# Side-chain chemistry at a minibinder interface with a Cronobacter glycosyltransferase

A helical phenylalanine, lying between a basic loop and a short β-strand, is the most distinctive residue of this site on a Cronobacter glycosyltransferase. The target sequence may represent one domain of the enzyme, and the binder is a 68-residue minibinder. All structures and binding outcomes are computed from models of the complex, not measured.

Target: MALALSQSDAVITHGGLNTVMDAIASATPLLVVPLAFDQPGVAARVEHCGIGQRISRFAGRRTFARKLKTLLGDDRCRARLVAMQRALA

Starting binder: PPPPEDFAVRVTRLSPDRARVKIIDGEEVVEFTARIEDVYEIVERYESGEERVIPRLVSGGVEVRLEQ

In silico complex, binder last:
Amino acid sequence: MALALSQSDAVITHGGLNTVMDAIASATPLLVVPLAFDQPGVAARVEHCGIGQRISRFAGRRTFARKLKTLLGDDRCRARLVAMQRALA
Amino acid sequence: PPPPEDFAVRVTRLSPDRARVKIIDGEEVVEFTARIEDVYEIVERYESGEERVIPRLVSGGVEVRLEQ
């Protein structure tokens, strides 16, 4: 079971708290595309904690692909999420 | 209008340029393989409603193609 958790993956979200908490619980890096409401604040906190990145919805496909590729290969981000996941257990 | 709070897209890398993409929209789940560089446009089209048939594609195992 534990070996499946080593896969490179990421979760794209607009910043809903339920989704962000689910990503943390599964140690999955976040790419947050804030649109409205409290989402810009959520995106900033995700980035500040080092568990993901934010991106403007106006950034375009090239910037999006670059950040996604970076996030999928970001072992430091994943290590932080694993530590947070452990702390919740 | 804003998307649902539980809208999420999980991306799992399969190779340097390809990934498995899982769009979770409430109880609906759409899963397919795509190039990482195409994910933005695929998700944008899904959210705009242009790809309304995506749930049926999961049952068929069909890869999503970008429109001409």

The binder's first strand pairs with the target backbone at Ser8, Ala10 and Ile12. Its first helix lies against that phenylalanine, target Phe64, and nearby Arg61, Leu68 and Lys69. Every substitution is in the binder, and each variant is compared with the parent sequence, the best design up to that point.

## The helix face opposite target Phe64 and His14

Tyr40Met/Glu47Val, both in the first helix, is predicted to be damaging. Binder Tyr40 hydrogen-bonds to the backbone of target Arg57 and rests against Gly60, Arg61 and Phe64, whereas methionine touches only target Ile12 and Phe64. Valine cannot make the hydrogen bond from position 47 to target His14. Either loss could contribute.

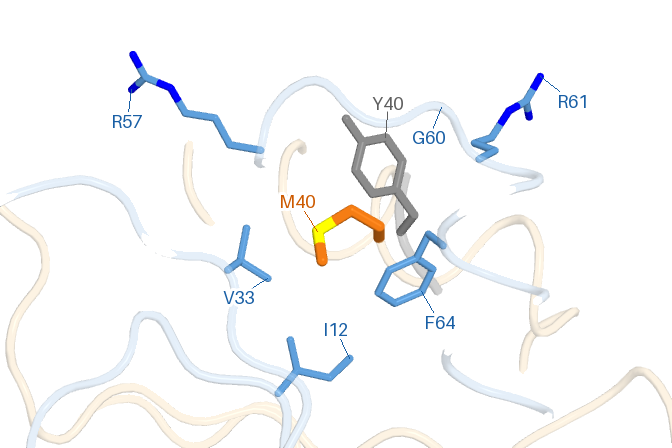
Tyr40Met near target Ile12, Arg57, Arg61 and Phe64, with the old side chain in gray, the new one in orange and target residues in blue. In every panel, a dashed line is a polar contact in that particular model; the discussion ignores those that don't recur across predictions.

Glu5Ala/Tyr40Phe is predicted to be tolerated, with essentially no change. The binder's N-terminal loop loses its backbone hydrogen bond to target Thr19. Phenylalanine gives up the bond to target Arg57 but still covers Gly60, Arg61 and Phe64, so the tyrosine hydroxyl appears dispensable here. The parent sequence is kept.

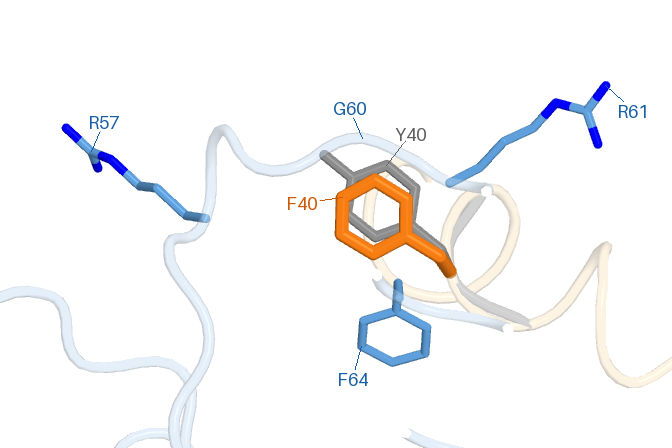
Tyr40Phe beside target Arg57, Gly60, Arg61 and Phe64.

## Around target Ile12 and the Arg57 loop

With Val9Ala/Asp38Met/Glu47Gln/Leu66His, the modelled interface deteriorates. Alanine preserves the first strand's backbone bond to target Ile12 but no longer packs against its side chain. In the helix, Met38 replaces a salt bridge to target Arg61 with simple packing, while Gln47 still bonds to target His14. Binder position 66, in the fourth strand, stays clear of the target. The lost packing and charge pair are both plausible causes.

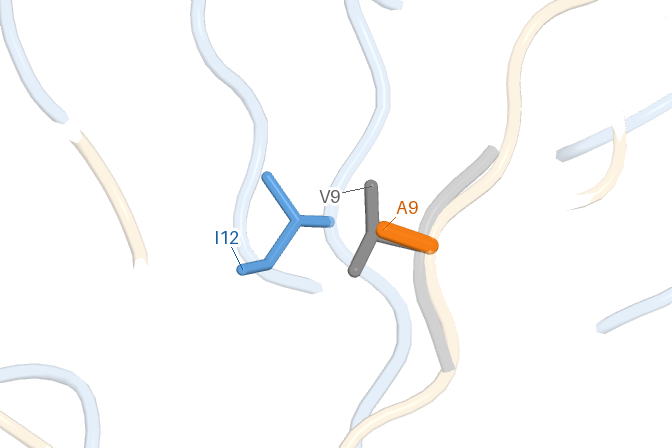
Val9Ala next to target Ile12.

With Pro4Ser/Val43Ile, the modelled interface improves. Neither residue at loop position 4 makes a steady contact. In the first helix, Val43 also has none, but isoleucine is larger by one carbon and reaches target Ile12. This added hydrophobic contact is the likelier explanation, although it is not tested alone. Both substitutions enter the parent sequence.

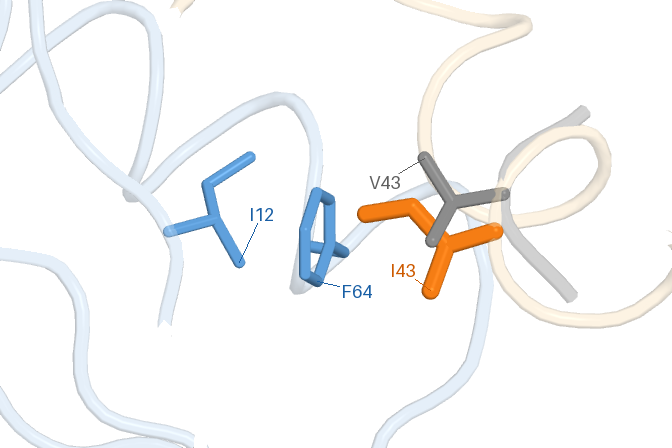
Val43Ile near target Ile12 and Phe64.

Glu44Arg/Ser48Arg, further along that helix, is predicted to be neutral and is not retained. Neither original residue contacts the target steadily. Binder Arg44 now donates a hydrogen bond to the backbone of target Arg57, while Arg48 finds no partner. The gain may be offset by losses nearby, including the packing of binder Val39 against target Leu68.

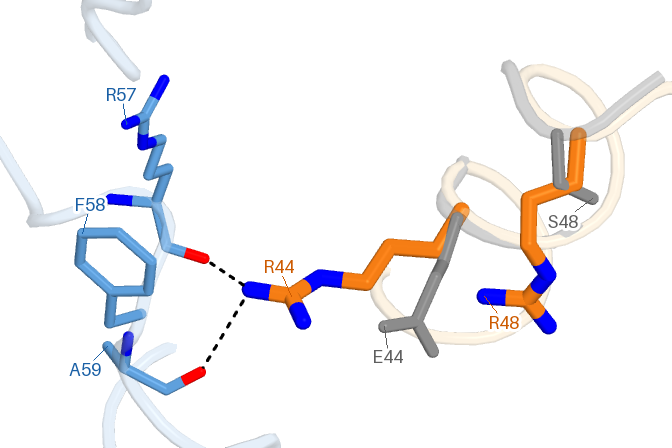
Glu44Arg/Ser48Arg with target Arg57, Phe58 and Ala59.

## The paired strands

Arg10Met/Ile43Asn is predicted to be severely damaging. In the first strand, Arg10 forms a salt bridge with target Asp9 and a hydrogen bond to Thr28. Methionine can make neither and lies against target Met1, Ala4 and Leu5. Polar Asn43 loses the helix's contact at that position with target Ile12. The binder shifts and its strand pairing rearranges, suggesting that one or both original side chains help position it.

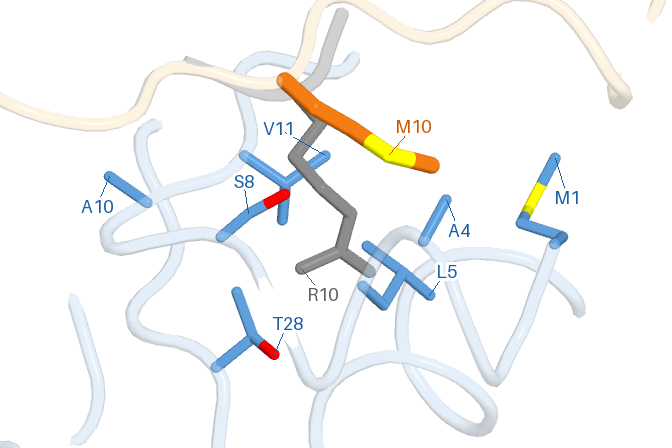
Arg10Met among target Met1, Ala4, Leu5, Val11 and Thr28.

The modelled interface deteriorates with the strand substitutions Ala8Leu/Arg10Tyr. Leucine turns a glancing contact with target Thr19 into packing, and tyrosine settles against target Ser8 and Val11 without arginine's polar bonds. Binder Arg13 loses its backbone pairing with target Ser8, and binder Ile43 leaves target Ile12. The added bulk seems not to compensate.

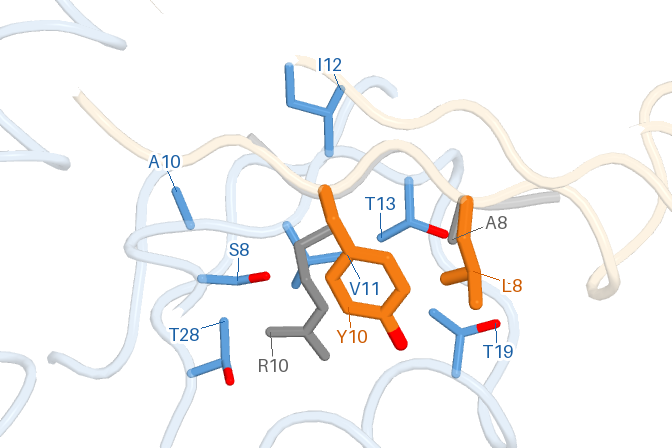
Ala8Leu/Arg10Tyr near target Ser8, Val11, Thr19 and Thr28.

Phe7Ala/Val11Arg, in the same strand, is predicted to do heavy damage. Alanine removes the ring that rests on target His14. Binder Val11 pairs with the backbone of target Ala10 and contacts Leu68, but arginine only grazes target Ser8, and the binder docks differently. A long, charged side chain is probably ill suited to this hydrophobic spot, though the missing ring may also matter.

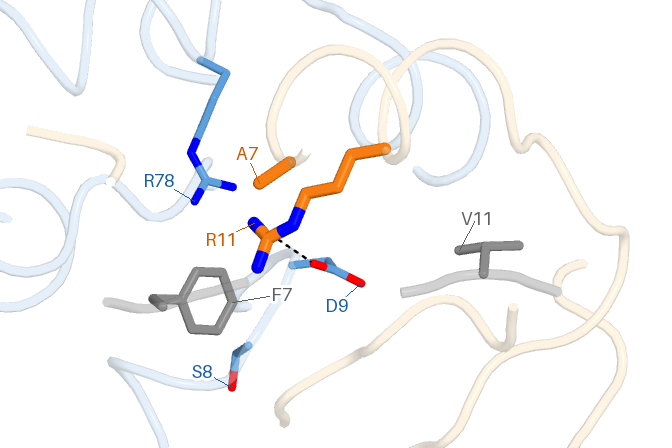
Phe7Ala/Val11Arg with target Ser8, Asp9 and Arg78, the old binder overlaid on the new pose.

## The helix beside target Arg61 and Lys69

For Asp6Asn/Glu37Asp/Tyr40Asp/Glu47Pro, the modelled interface deteriorates sharply. No reliable binding arrangement emerges, so new contacts cannot be assigned. In the parent sequence, loop residue Asp6 only brushes target Asn18 and Thr19, while helix positions 37, 40 and 47 engage target Arg61, Phe64 and His14, respectively. A short carboxylate may be a poor neighbor for Phe64, and proline could distort the helix.

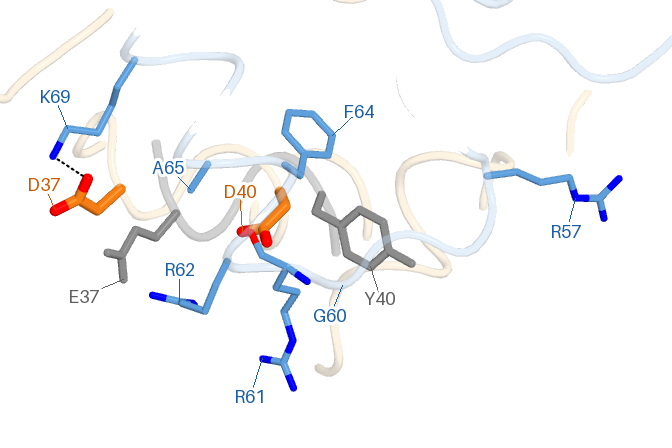
Glu37Asp/Tyr40Asp with target Arg57, Arg61, Phe64 and Lys69.

Ala19Val/Glu37Asp/Tyr40His/Glu47Pro is predicted to be damaging. Binder position 19, in the second strand, has no steady contact either way. Asp37 keeps the backbone hydrogen bond to target Arg61 and adds a salt bridge to Lys69. His40 still lies against target Arg61 and Phe64, but bonds to the backbone of Ala59 instead of Arg57. These contacts may be outweighed by Pro47's lost bond to target His14 and the broken salt bridge between binder Arg10 and target Asp9.

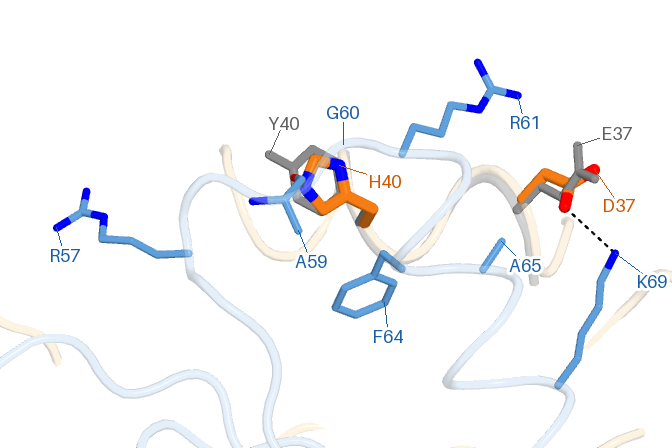
Glu37Asp/Tyr40His near target Ala59, Arg61, Phe64 and Lys69.

A large deterioration of the modelled interface follows Glu37Asp/Val39Ala. Asp37 again pairs with target Lys69, this time without the bond to Arg61. Valine at helix position 39 packs against target Phe64 and Leu68, but alanine reaches neither, and binder Ile43 also parts from target Ile12. Glu37Asp is shared with the milder preceding variant, which points tentatively to the lost hydrophobic packing.

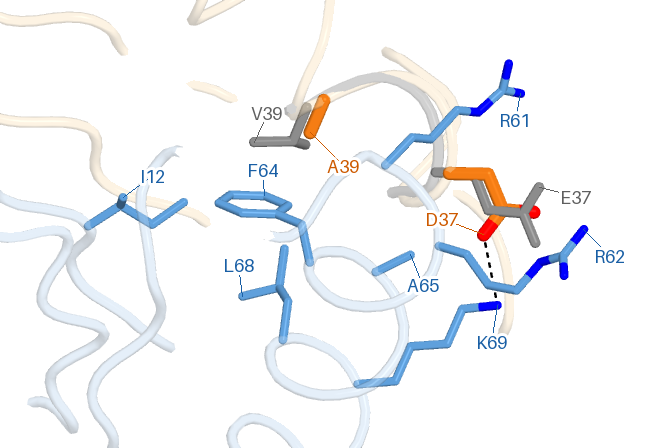
Glu37Asp/Val39Ala with target Arg61, Phe64, Leu68 and Lys69.

## Strand and helix across target Ile12, Phe64 and Leu68

Val9Ile/Arg10Ile is predicted to be damaging. Binder Ile9 reproduces valine's backbone bond and packing with target Ile12. Binder Ile10 trades the polar bonds to target Asp9 and Thr28 for contact with Ala4 and Leu5. As with methionine and tyrosine at this position, binder Arg13 loses its pairing with target Ser8, consistent with Arg10 helping to align the strand.

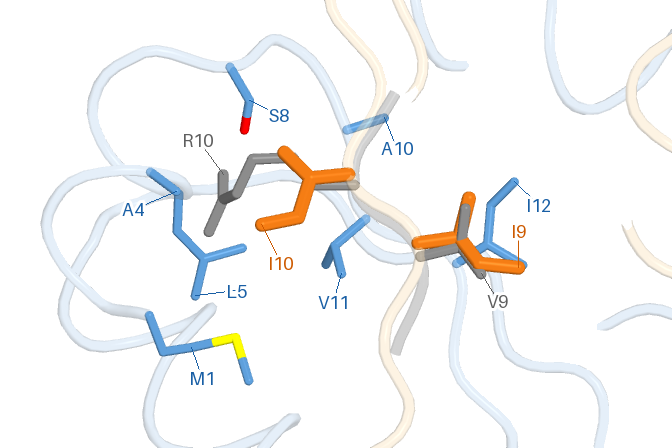
Val9Ile/Arg10Ile near target Ala4, Leu5, Val11 and Ile12.

Asp17Glu/Glu37Asp/Tyr40Gln/Gly61Pro is predicted to be advantageous. Binder loop positions 17 and 61 have no steady target contact before or after. Asp37 combines the backbone bond to target Arg61 with the Lys69 salt bridge. Gln40 gives up tyrosine's bond to target Arg57 but bonds to the backbone at Ala59 and Arg61 while still touching Phe64. A flexible, neutral amide plausibly suits this boundary between loop backbone and aromatic ring, although no substitution can be credited alone. All four are carried forward.

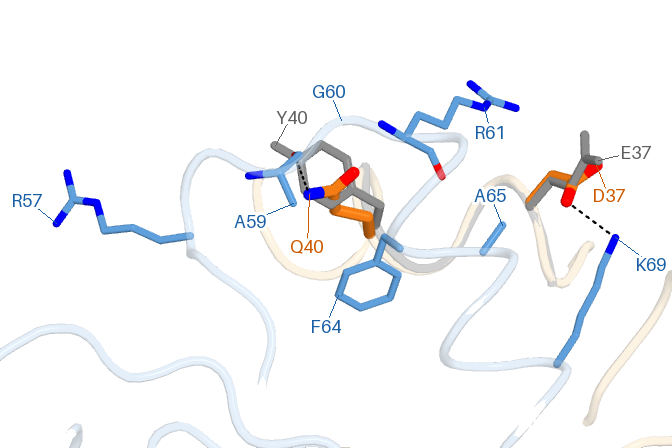
Glu37Asp/Tyr40Gln beside target Ala59, Arg61, Phe64 and Lys69.

With Val11Ala/Ile36Met, the modelled interface deteriorates. Binder Ala11 keeps the strand's bond to target Ala10 but touches Leu68 instead of Leu72. At helix position 36, methionine moves the other way, from target Leu68 to Leu72, while staying against Lys69. Binder Asp37 loses its bonds to target Arg61 and Lys69, so the original branched side chains may seat the helix better.

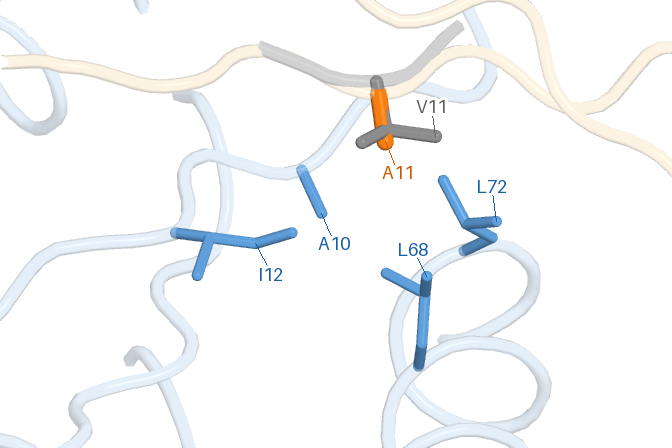
Val11Ala with target Ala10, Ile12, Leu68 and Leu72.

## The rim and the helix face

Asp6Asn/Phe7His, where the N-terminal loop enters the first strand, is predicted to be tolerated without gain. In the current parent sequence, Asp6 bonds to target Asn18 and Thr19, contacts that asparagine drops. Histidine, like the phenylalanine it replaces, only skims target His14 and Thr19. These rim contacts appear to contribute little, and the variant is not retained.

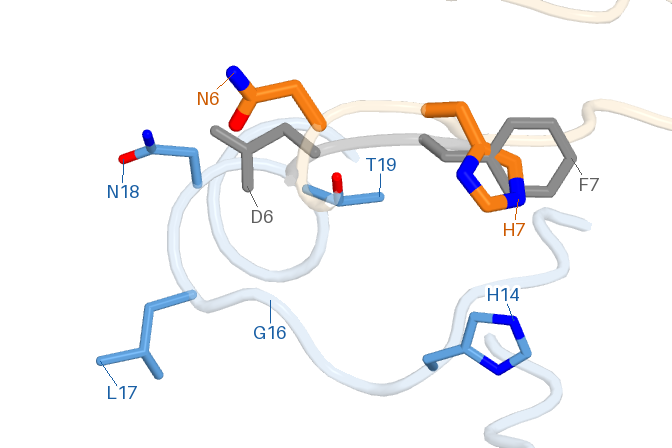
Asp6Asn/Phe7His near target His14, Asn18 and Thr19.

The modelled interface improves with Glu44Arg/Arg52Glu. Where glutamate makes no steady contact, binder Arg44 bonds to the backbone of target Arg57 and Ala59, and binder Phe7 regains its packing against target His14. Position 52, in the binder's second helix, remains away from the target. Arginine's long reach and hydrogen-bond donors suit loop carbonyls, but its earlier neutral result suggests that any benefit depends on the accompanying residues. Both substitutions join the parent sequence.

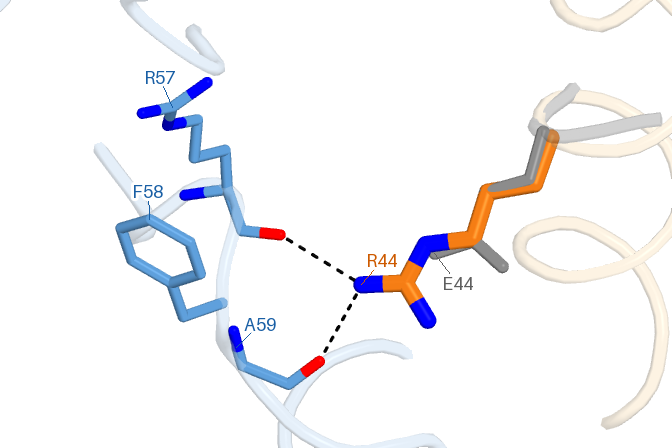
Glu44Arg beside target Arg57, Phe58 and Ala59.

Arg13Asp/Ile36Glu/Val39Met/Arg44Tyr is predicted to be highly damaging, and yields no dependable model of the complex. In the parent sequence, strand residue Arg13 lies against target Leu72, helix residues Ile36 and Val39 meet target Leu68, and Arg44 bonds to the target loop. Placing carboxylates against these leucines is probably unfavorable, but the four effects cannot be separated.

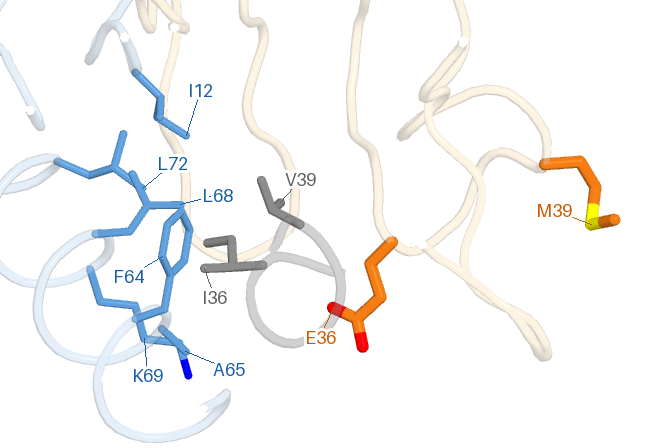
Ile36Glu/Val39Met overlaid on the parent's pose, near target Phe64, Leu68, Lys69 and Leu72.

## What the site favors

The best design carries Pro4Ser/Asp17Glu/Glu37Asp/Tyr40Gln/Val43Ile/Glu44Arg/Arg52Glu/Gly61Pro. Its interface is modelled with confidence and is predicted to be far better than the starting one.

Final binder: PPPSEDFAVRVTRLSPERARVKIIDGEEVVEFTARIDDVQEIIRRYESGEEEVIPRLVSGPVEVRLEQ

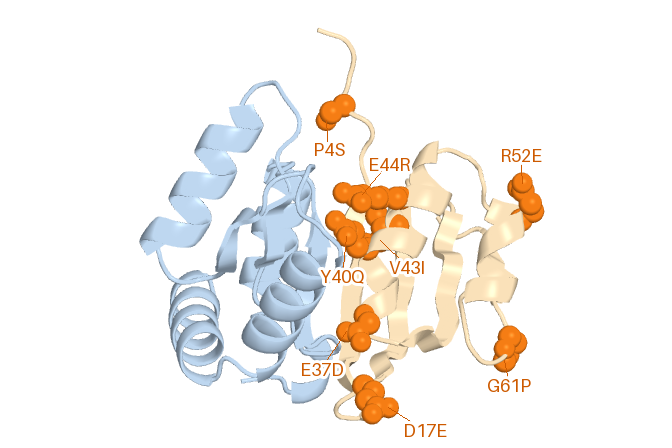
The whole final complex, with the target in pale blue, the binder in pale orange and side chains that differ from the start as orange spheres.

The predictions favor a strand paired with target Ala10 and Ile12, backed by branched hydrophobic side chains. Binder Val9 and Ile43 cover target Ile12, Ile36 and Val39 cover target Leu68, and Val11 joins the chain of Arg13 against target Leu72. Arginine is preferred at binder position 10, where in the best design it hydrogen-bonds to target Ser26 and Thr28.

Along the helix, the models favor acidic residues at binder positions 37 and 38, facing target Lys69 and Arg61. Position 40 suits a neutral side chain that touches target Phe64, with glutamine also bonding to the loop backbone. Arg44 bonds to the same loop, and Glu47 to target His14. The binder's N-terminal loop appears more permissive.

Because every variant combines substitutions, the cautions are inferences. The predictions argue against shrinking binder positions 9, 11 or 39 to alanine, placing charge at 11 or 36, or putting aspartate at 40. They also disfavor asparagine at 43, proline at 47, and exchanging the polar bonds of Arg10 for hydrophobic bulk.